User: The target is a DUF4440 domain-containing protein from Bacteroidota.

Target sequence: METAEEELIQFEKQWNKAIVGNNVDEIAKFMSADWIIVGSDGITTKSAFLDSVRSGVVKHNRMDAEEMTVKVYENTGIVISLGTSAGAYNDQSFELYEWSSSTYIKKDQKWQCISTMVTAATQKTA

Starting minibinder sequence: GRRGRRRLRDYVSKRFLFLLHHRMRAKYPPSPDTEIVEKGFNKLFKFYSDNPDADDDETRAAVSSLASLARAHGLPAVADALERALAQ

The predicted pose of the binder on its target:
């Protein structure tokens, strides 16, 4: 039997896989119409985020989660993830180690992410 | 500067630059000015990659250069975000 927690873990893993596929339409399927991402400088909309993928400005080639912590309350879930995202910003490689917190709502038996917040994770000693 | 954060580059980070660039592209139609400022983003991104030990004075100079470029090329939303970060 698959719990809501297990569903969300798999949903976020599939979303990460879509992000590494760099296909705007596939990535967008995981996100509500009003999805936002929050960083240190404020809020970025779904359309702004996806425009950078569509243009090829940001391309991911790896997203590895080390940890996922899931909390589910009725049809609302939160997935807190520690992991690495990597790829290219234009022609320059990047690698970011971050905590993320994504909030999901289940509607019509389908999950969708409504917001993601990110913060830099403490770097491990080399 | 006197900031509530430890180092400037930890605040004006690569993630900061990604998200600001996303917002720039959503706000400003493509133009020669946006292309020039995008090259400025690339230069700052490369500065971070090439200079992992840069101090706050060096980082401030690099961030300020992008802010000035954005303002000179008519992208005030980009300049304002960077200037707010520099004012911390």
């Amino acid at each position: 039997m698959e719990t809501a927690e297990e569903e969300l873990i798999q949903f976020e893993k599939q979303w990460n896989k879509a992000i590494v596929g760099n296909n705007v339409d596939e990535i967008a399927k995981f996100m509500s119409a009003d999805w936002i991402i929050v960083g240190s400088d404020g809020i970025t909309t779904k359309s702004a985020f996806l425009d950078s993928v569509r243009s090829g400005v940001v391309k991911h080639n790896r997203m590895d989660a080390e940890e996922m912590t899931v909390k589910v309350y009725e049809n609302t879930g939160i997935v807190i993830s520690l992991g690495t995202s990597a790829g290219a910003y234009n022609d320059q490689s990047f690698e970011l180690y971050e905590w993320s917190s994504s909030t999901y709502i289940k509607k019509d038996q389908k999950w969708q992410c409504i917001s993601t917040m990110v913060t830099a994770a403490t770097q491990k000693t080399a | 500067g006197r900031r509530g954060r430890r180092r400037l580059r930890d605040y004006v980070s690569k993630r900061f630059l990604f998200l600001l660039h996303h917002r720039m592209r959503a706000k400003y139609p493509p133009s020669p000015d946006t292309e020039i400022v995008e090259k400025g983003f690339n230069k700052l991104f490369k500065f971070y990659s090439d200079n992992p030990d840069a101090d706050d004075d060096e980082t401030r100079a690099a961030v300020s250069s992008l802010a000035s470029l954005a303002r000179a090329h008519g992208l005030p939303a980009v300049a304002d975000a960077l200037e707010r970060a520099l004012a911390q």

All structures and binding effects here, however plausible, are computed rather than measured.

L19, in the binder's first helix, rests against the target's I37 and T44. What is the call on L19Y: keep, cut or indifferent?

Model: Cut; predicted binding is far worse than for the start, our reference until a variant beats it. No reliable bound structure emerges, but tyrosine may be too bulky here.

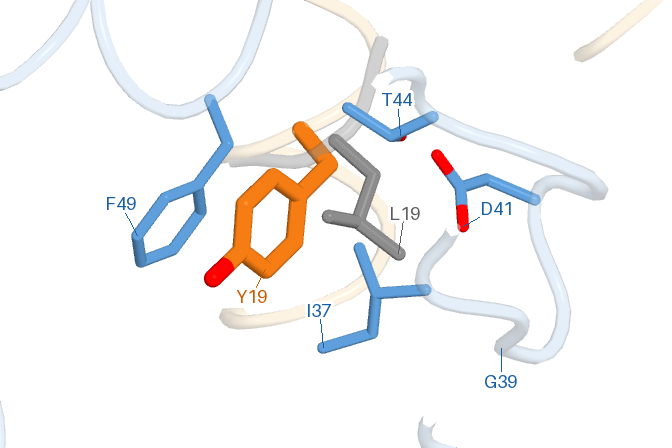
L19Y near target I37, T44 and F49, with the old side chain gray, the new one orange and target residues blue. The close-ups each come from a single predicted structure, whose polar contacts are dashed; some don't hold up in repeat predictions, and the text doesn't count them.

User: Binder F41, in the second helix, only grazes target Y89. True or false: F41D changes predicted binding very little.

Model: False; it deteriorates sharply, and the binder's placement becomes uncertain. So faint a contact hardly explains that, though a charge could disturb the binder's own hydrophobic packing.

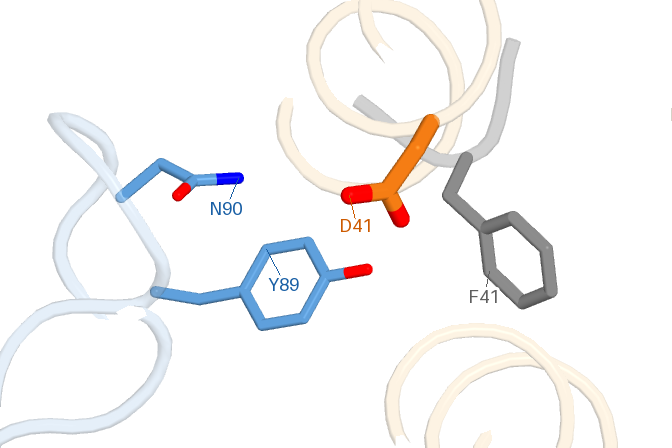
F41D overlaid on the reference pose, near target Y89 and N90.

User: Binder R15, in the first helix, forms a salt bridge with target E98 and touches V118. Is R15F good or bad for binding?

Model: Very bad, as modelled, with no convincing complex. Phenylalanine cannot pair with the target's acid, which probably contributes.

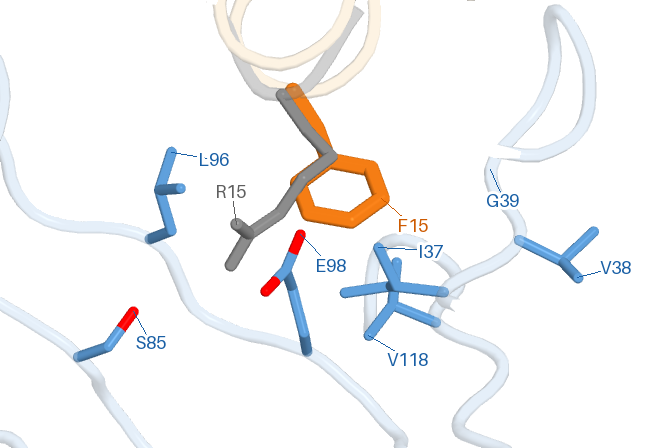
R15F overlaid on the reference pose, near target L96, E98 and V118.

User: Further along that helix, R25 hydrogen-bonds to target S55 and leans on V57. Does R25Y weaken the binder's hold?

Model: Yes, the predicted hold is greatly reduced, and the docking is unclear. A rigid ring may lack the flexible polar reach this spot needs.

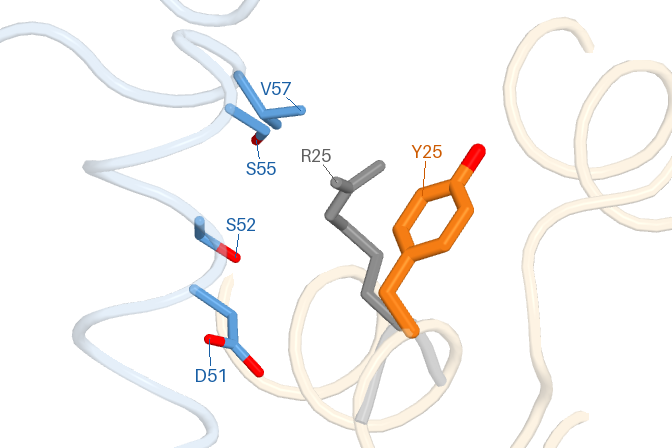
R25Y overlaid on the reference pose, near target D51, S55 and V57.

User: Binder R23 makes a salt bridge to target D41 and a hydrogen bond to T44. Keep or cut R23V, or is it a toss-up?

Model: Cut; computed binding worsens greatly, leaving no trustworthy pose. The likely reason is that short, nonpolar valine can make neither bond.

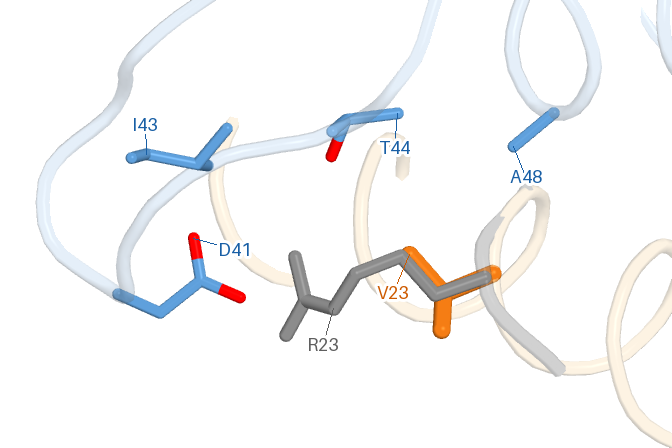
R23V overlaid on the reference pose, near target D41 and T44.

User: L20, in the binder's first helix, just brushes target D41. True or false: L20H makes little difference.

Model: False; predicted binding falls steeply, with no settled arrangement. The contacts don't explain why.

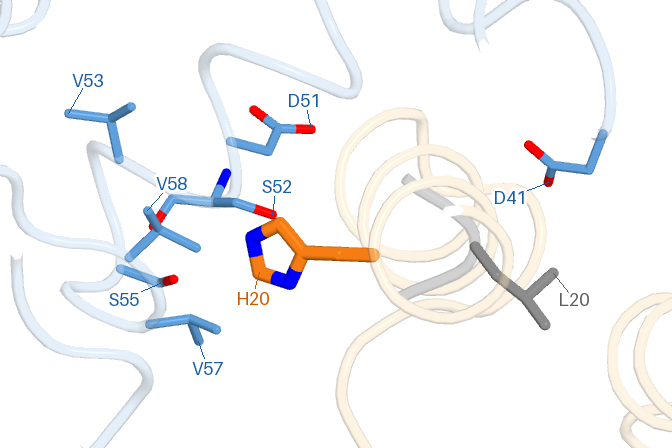
L20H overlaid on the reference pose, with target D41, S52 and V57.

User: On the same helix, F16 lies against target D41. Good or bad: F16E?

Model: Bad, by a wide predicted margin. The complex is uncertain, but glutamate would remove the ring's packing and might repel the target's aspartate.

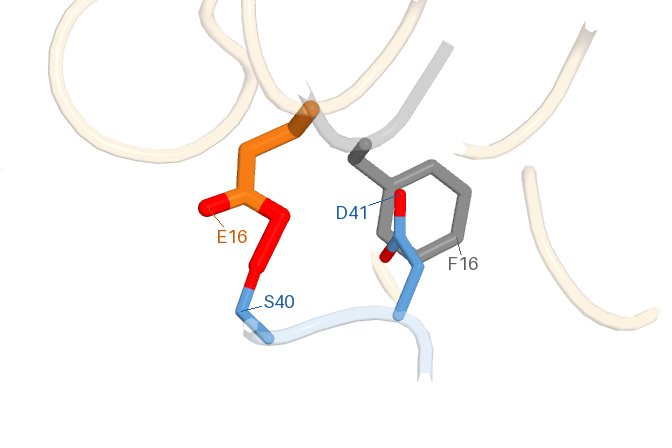
F16E with target S40 and D41.

User: K46, in the binder's second helix, shares a backbone hydrogen bond with target Q92. Does K46Q loosen the hold?

Model: Yes, the expected hold is much weaker, and the binder cannot be placed reliably. That backbone bond alone offers no clear explanation.

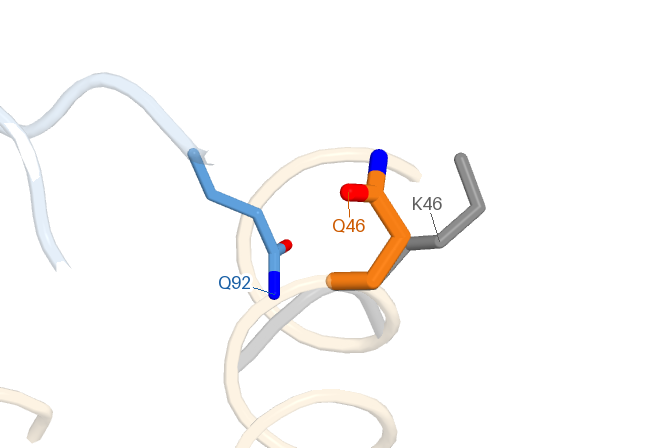
K46Q overlaid on the reference pose, near target Q92.

User: Binder H22, in the first helix, sits among target A48, F49, S52 and V58, hydrogen-bonding to the serine. Your call on H22R?

Model: Cut; modelled binding is far worse, with no dependable pose. A long, charged side chain probably suits this largely nonpolar patch poorly.

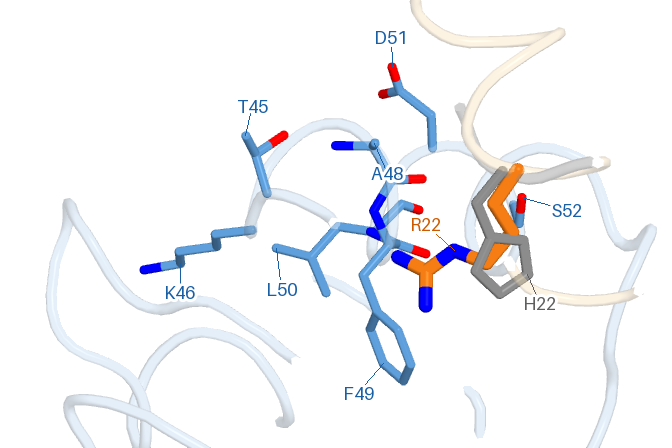
H22R overlaid on the reference pose, near target A48, F49 and S52.

User: Back to binder F41 and its glancing contact with target Y89. True or false: F41L leaves binding about the same.

Model: False; predicted binding improves greatly, and this variant becomes the reference. Leucine also only grazes Y89, and binder K46 loses its bond to target Q92, so the contacts don't explain the gain. Perhaps a smaller hydrophobic residue lets the binder's helices sit together better.

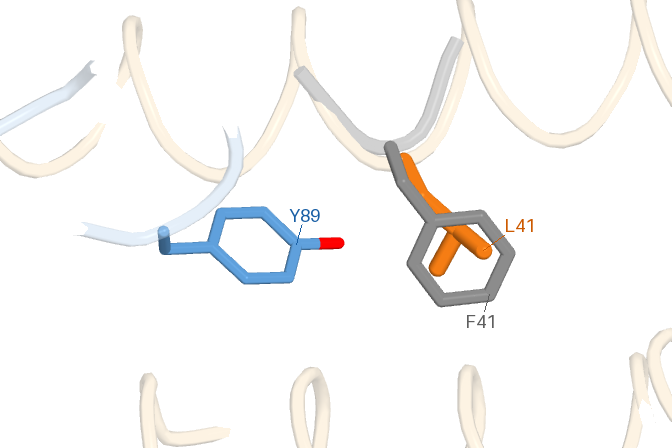
F41L with target Y89.

User: F45, in the binder's second helix, nestles against target Y89, Q92 and F94. Is F45M good or bad?

Model: Bad; computed binding drops far below the new reference. Methionine retains only Y89. Binder K14 and F18 also lose target L96, and binder N42 loses its backbone bond to target Q92. The ring seems to brace this whole region.

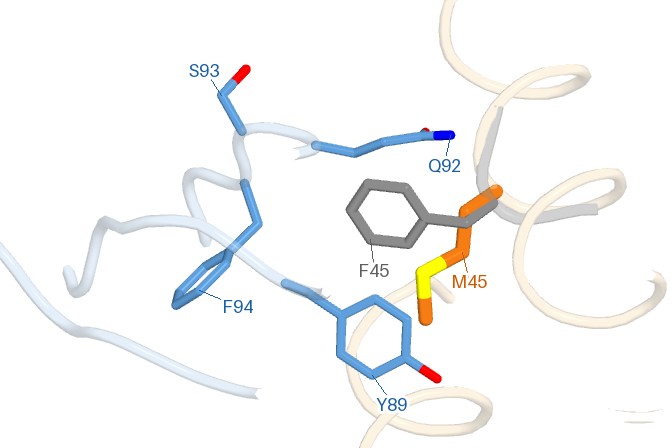
F45M with target Y89, Q92 and F94.

User: A81, in the binder's fourth helix, scarcely reaches target D41. Does A81D reduce the hold?

Model: Yes, the predicted hold is much reduced. The new aspartate presses against D41, and the neighboring negative charges probably repel.

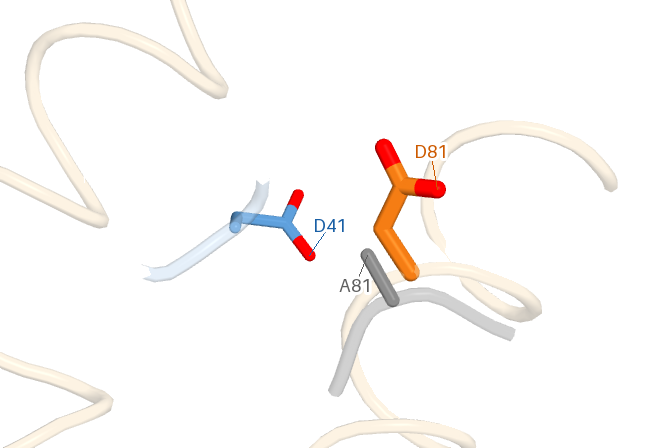
A81D with target D41.

User: Binder F45 still meets target Y89, Q92 and F94 in the reference. Keep, cut or indifferent on F45Y?

Model: Cut; modelled binding worsens severely, and no credible complex forms. The added hydroxyl may lack room or a bonding partner.

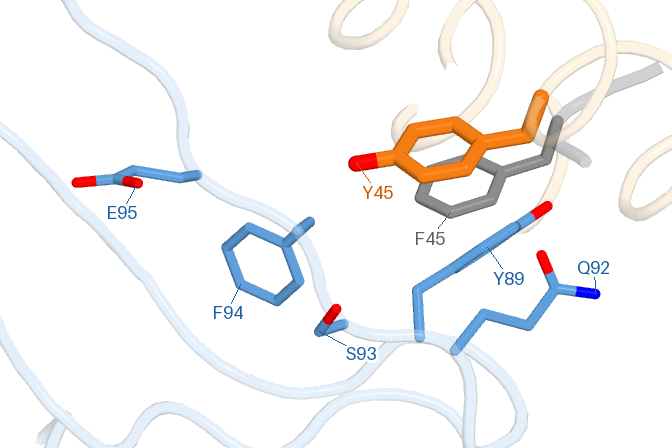
F45Y with target Y89, Q92 and F94.

User: True or false: F16Y, where the binder's ring covers target D41, has little effect.

Model: False; expected binding deteriorates badly, leaving the pose in doubt. Since glutamate also fares poorly, this position may need a wholly nonpolar side chain.

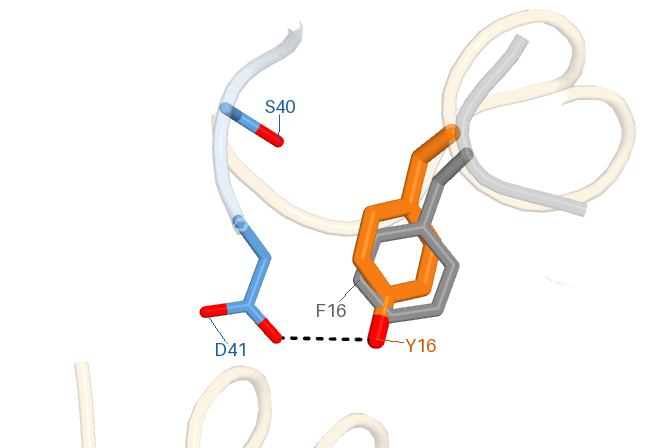
F16Y with target S40 and D41.

User: F18, in the binder's first helix, contacts target V58, Y89, F94 and L96. Good or bad: F18I?

Model: Good; predicted binding improves, so F18I joins F41L in the reference. Isoleucine touches only Y89 and F94. Losing contacts doesn't explain a gain, but a compact hydrophobic side chain may fit more easily against those rings.

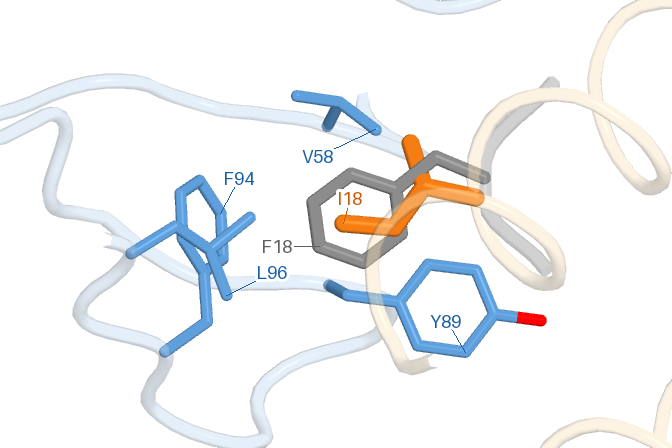
F18I with target V58, Y89, F94 and L96.

User: Binder R15 now lies along target L96 and V118 while pairing with E98. Does R15M weaken the hold?

Model: Yes, the computed hold is far weaker, with no clear docking. Methionine is long but uncharged, suggesting that nonpolar reach cannot replace the salt bridge.

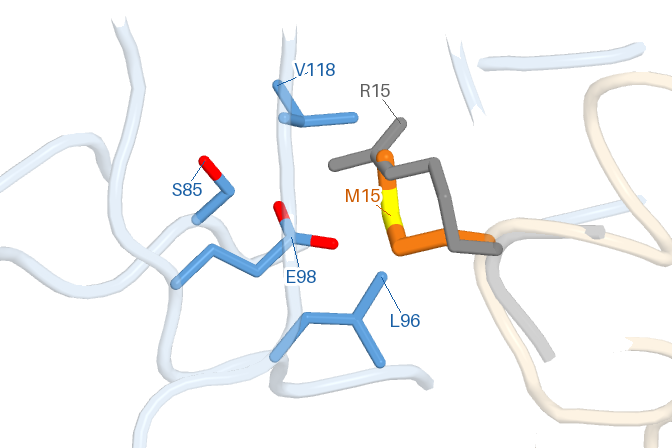
R15M overlaid on the reference pose, near target L96, E98 and V118.

User: Binder H22 now touches target T44, A48, F49 and V58, and still hydrogen-bonds to S52. What is the call on H22I?

Model: Keep; predicted binding improves, and the reference takes on H22I. Isoleucine rests on A48 and S52 without the hydrogen bond. Binder H21 gains a hydrogen bond to target N90, while binder L19 loses target I37. A compact nonpolar residue may suit this patch and let the helix settle differently.

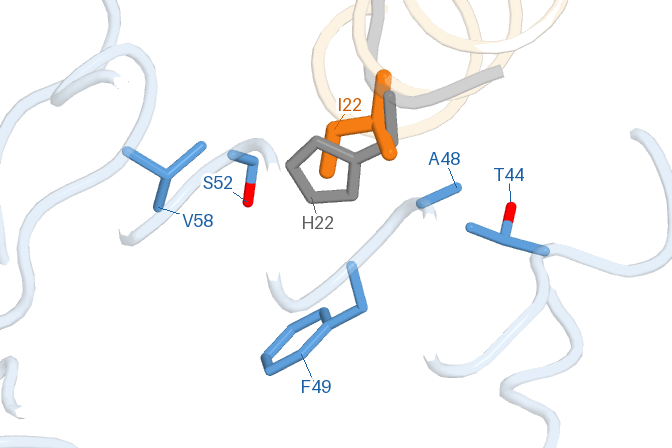
H22I with target A48, F49, S52 and V58.

User: True or false: F45I, replacing the binder's ring against target Y89, Q92 and F94, hardly changes binding.

Model: False; modelled binding deteriorates sharply. Isoleucine keeps only Y89, and hydrogen bonds vanish between binder H21 and target N90 and between binder K46 and target Q92, a bond the reference has regained. Like methionine, it apparently cannot span the surface that phenylalanine covers.

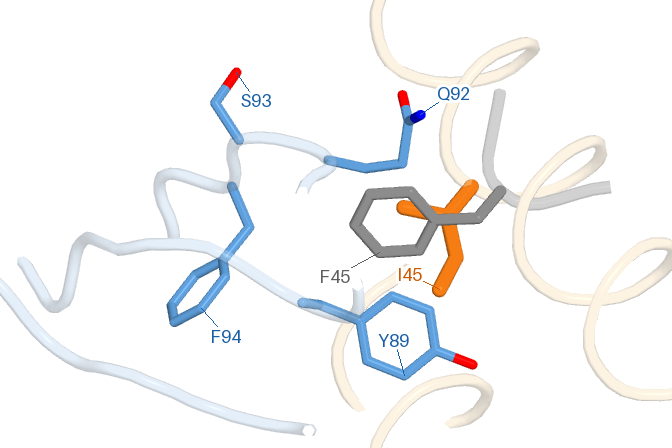
F45I with target Y89, Q92 and F94.

User: Is R15N good or bad, given the binder arginine's contacts with target L96, E98 and V118?

Model: Bad; predicted binding is weaker. Asparagine keeps L96 but loses V118 and the E98 salt bridge, probably because it is short and neutral. Binder Y11 gains packing against target S40, while binder H21 loses its bond to target N90.

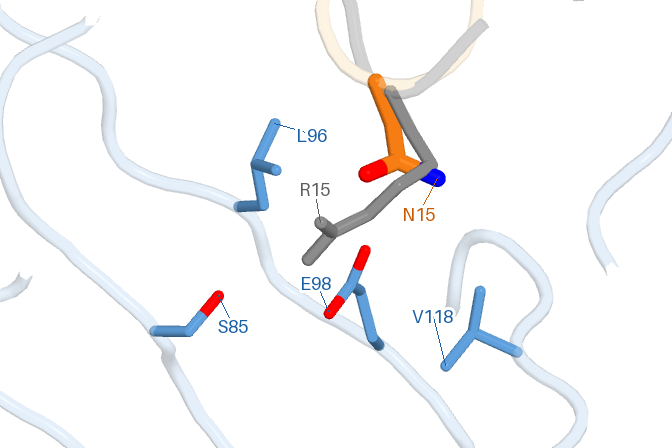
R15N with target L96, E98 and V118.

User: Which variant ranks best overall?

Model: The one combining F18I, H22I and F41L. Its predicted binding is far better than the start's, and its interface is modelled with confidence.

Its sequence: GRRGRRRLRDYVSKRFLILLHIRMRAKYPPSPDTEIVEKGLNKLFKFYSDNPDADDDETRAAVSSLASLARAHGLPAVADALERALAQ

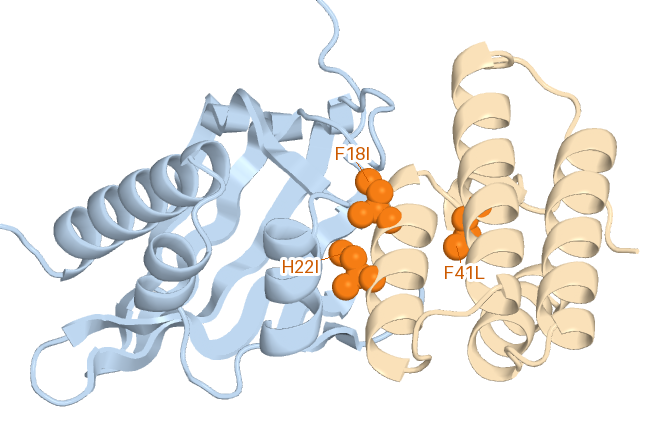
The final complex, with the target pale blue, the binder pale orange and the side chains from F18I, H22I and F41L as orange spheres.

User: What does this target want from a binder?

Model: The predictions favor arginines at binder positions 15 and 23, pairing with target E98 and D41, and at 25, which pairs with target D51 in the best variant. The target's Y89 and F94 are best met by phenylalanine at binder position 45 and isoleucine at 18. Binder H21 and N42 add hydrogen bonds to target Y89 and N90, though no substitution tests them.

Elsewhere on the binder, they favor isoleucine at 22, leucine at 41 and phenylalanine at 16, with L19, L20 and K46 retained. They argue against acids near target D41, against arginine at binder position 22 or aspartate at 41, and against tyrosine at 16, 19, 25 or 45, even where it adds only a hydroxyl.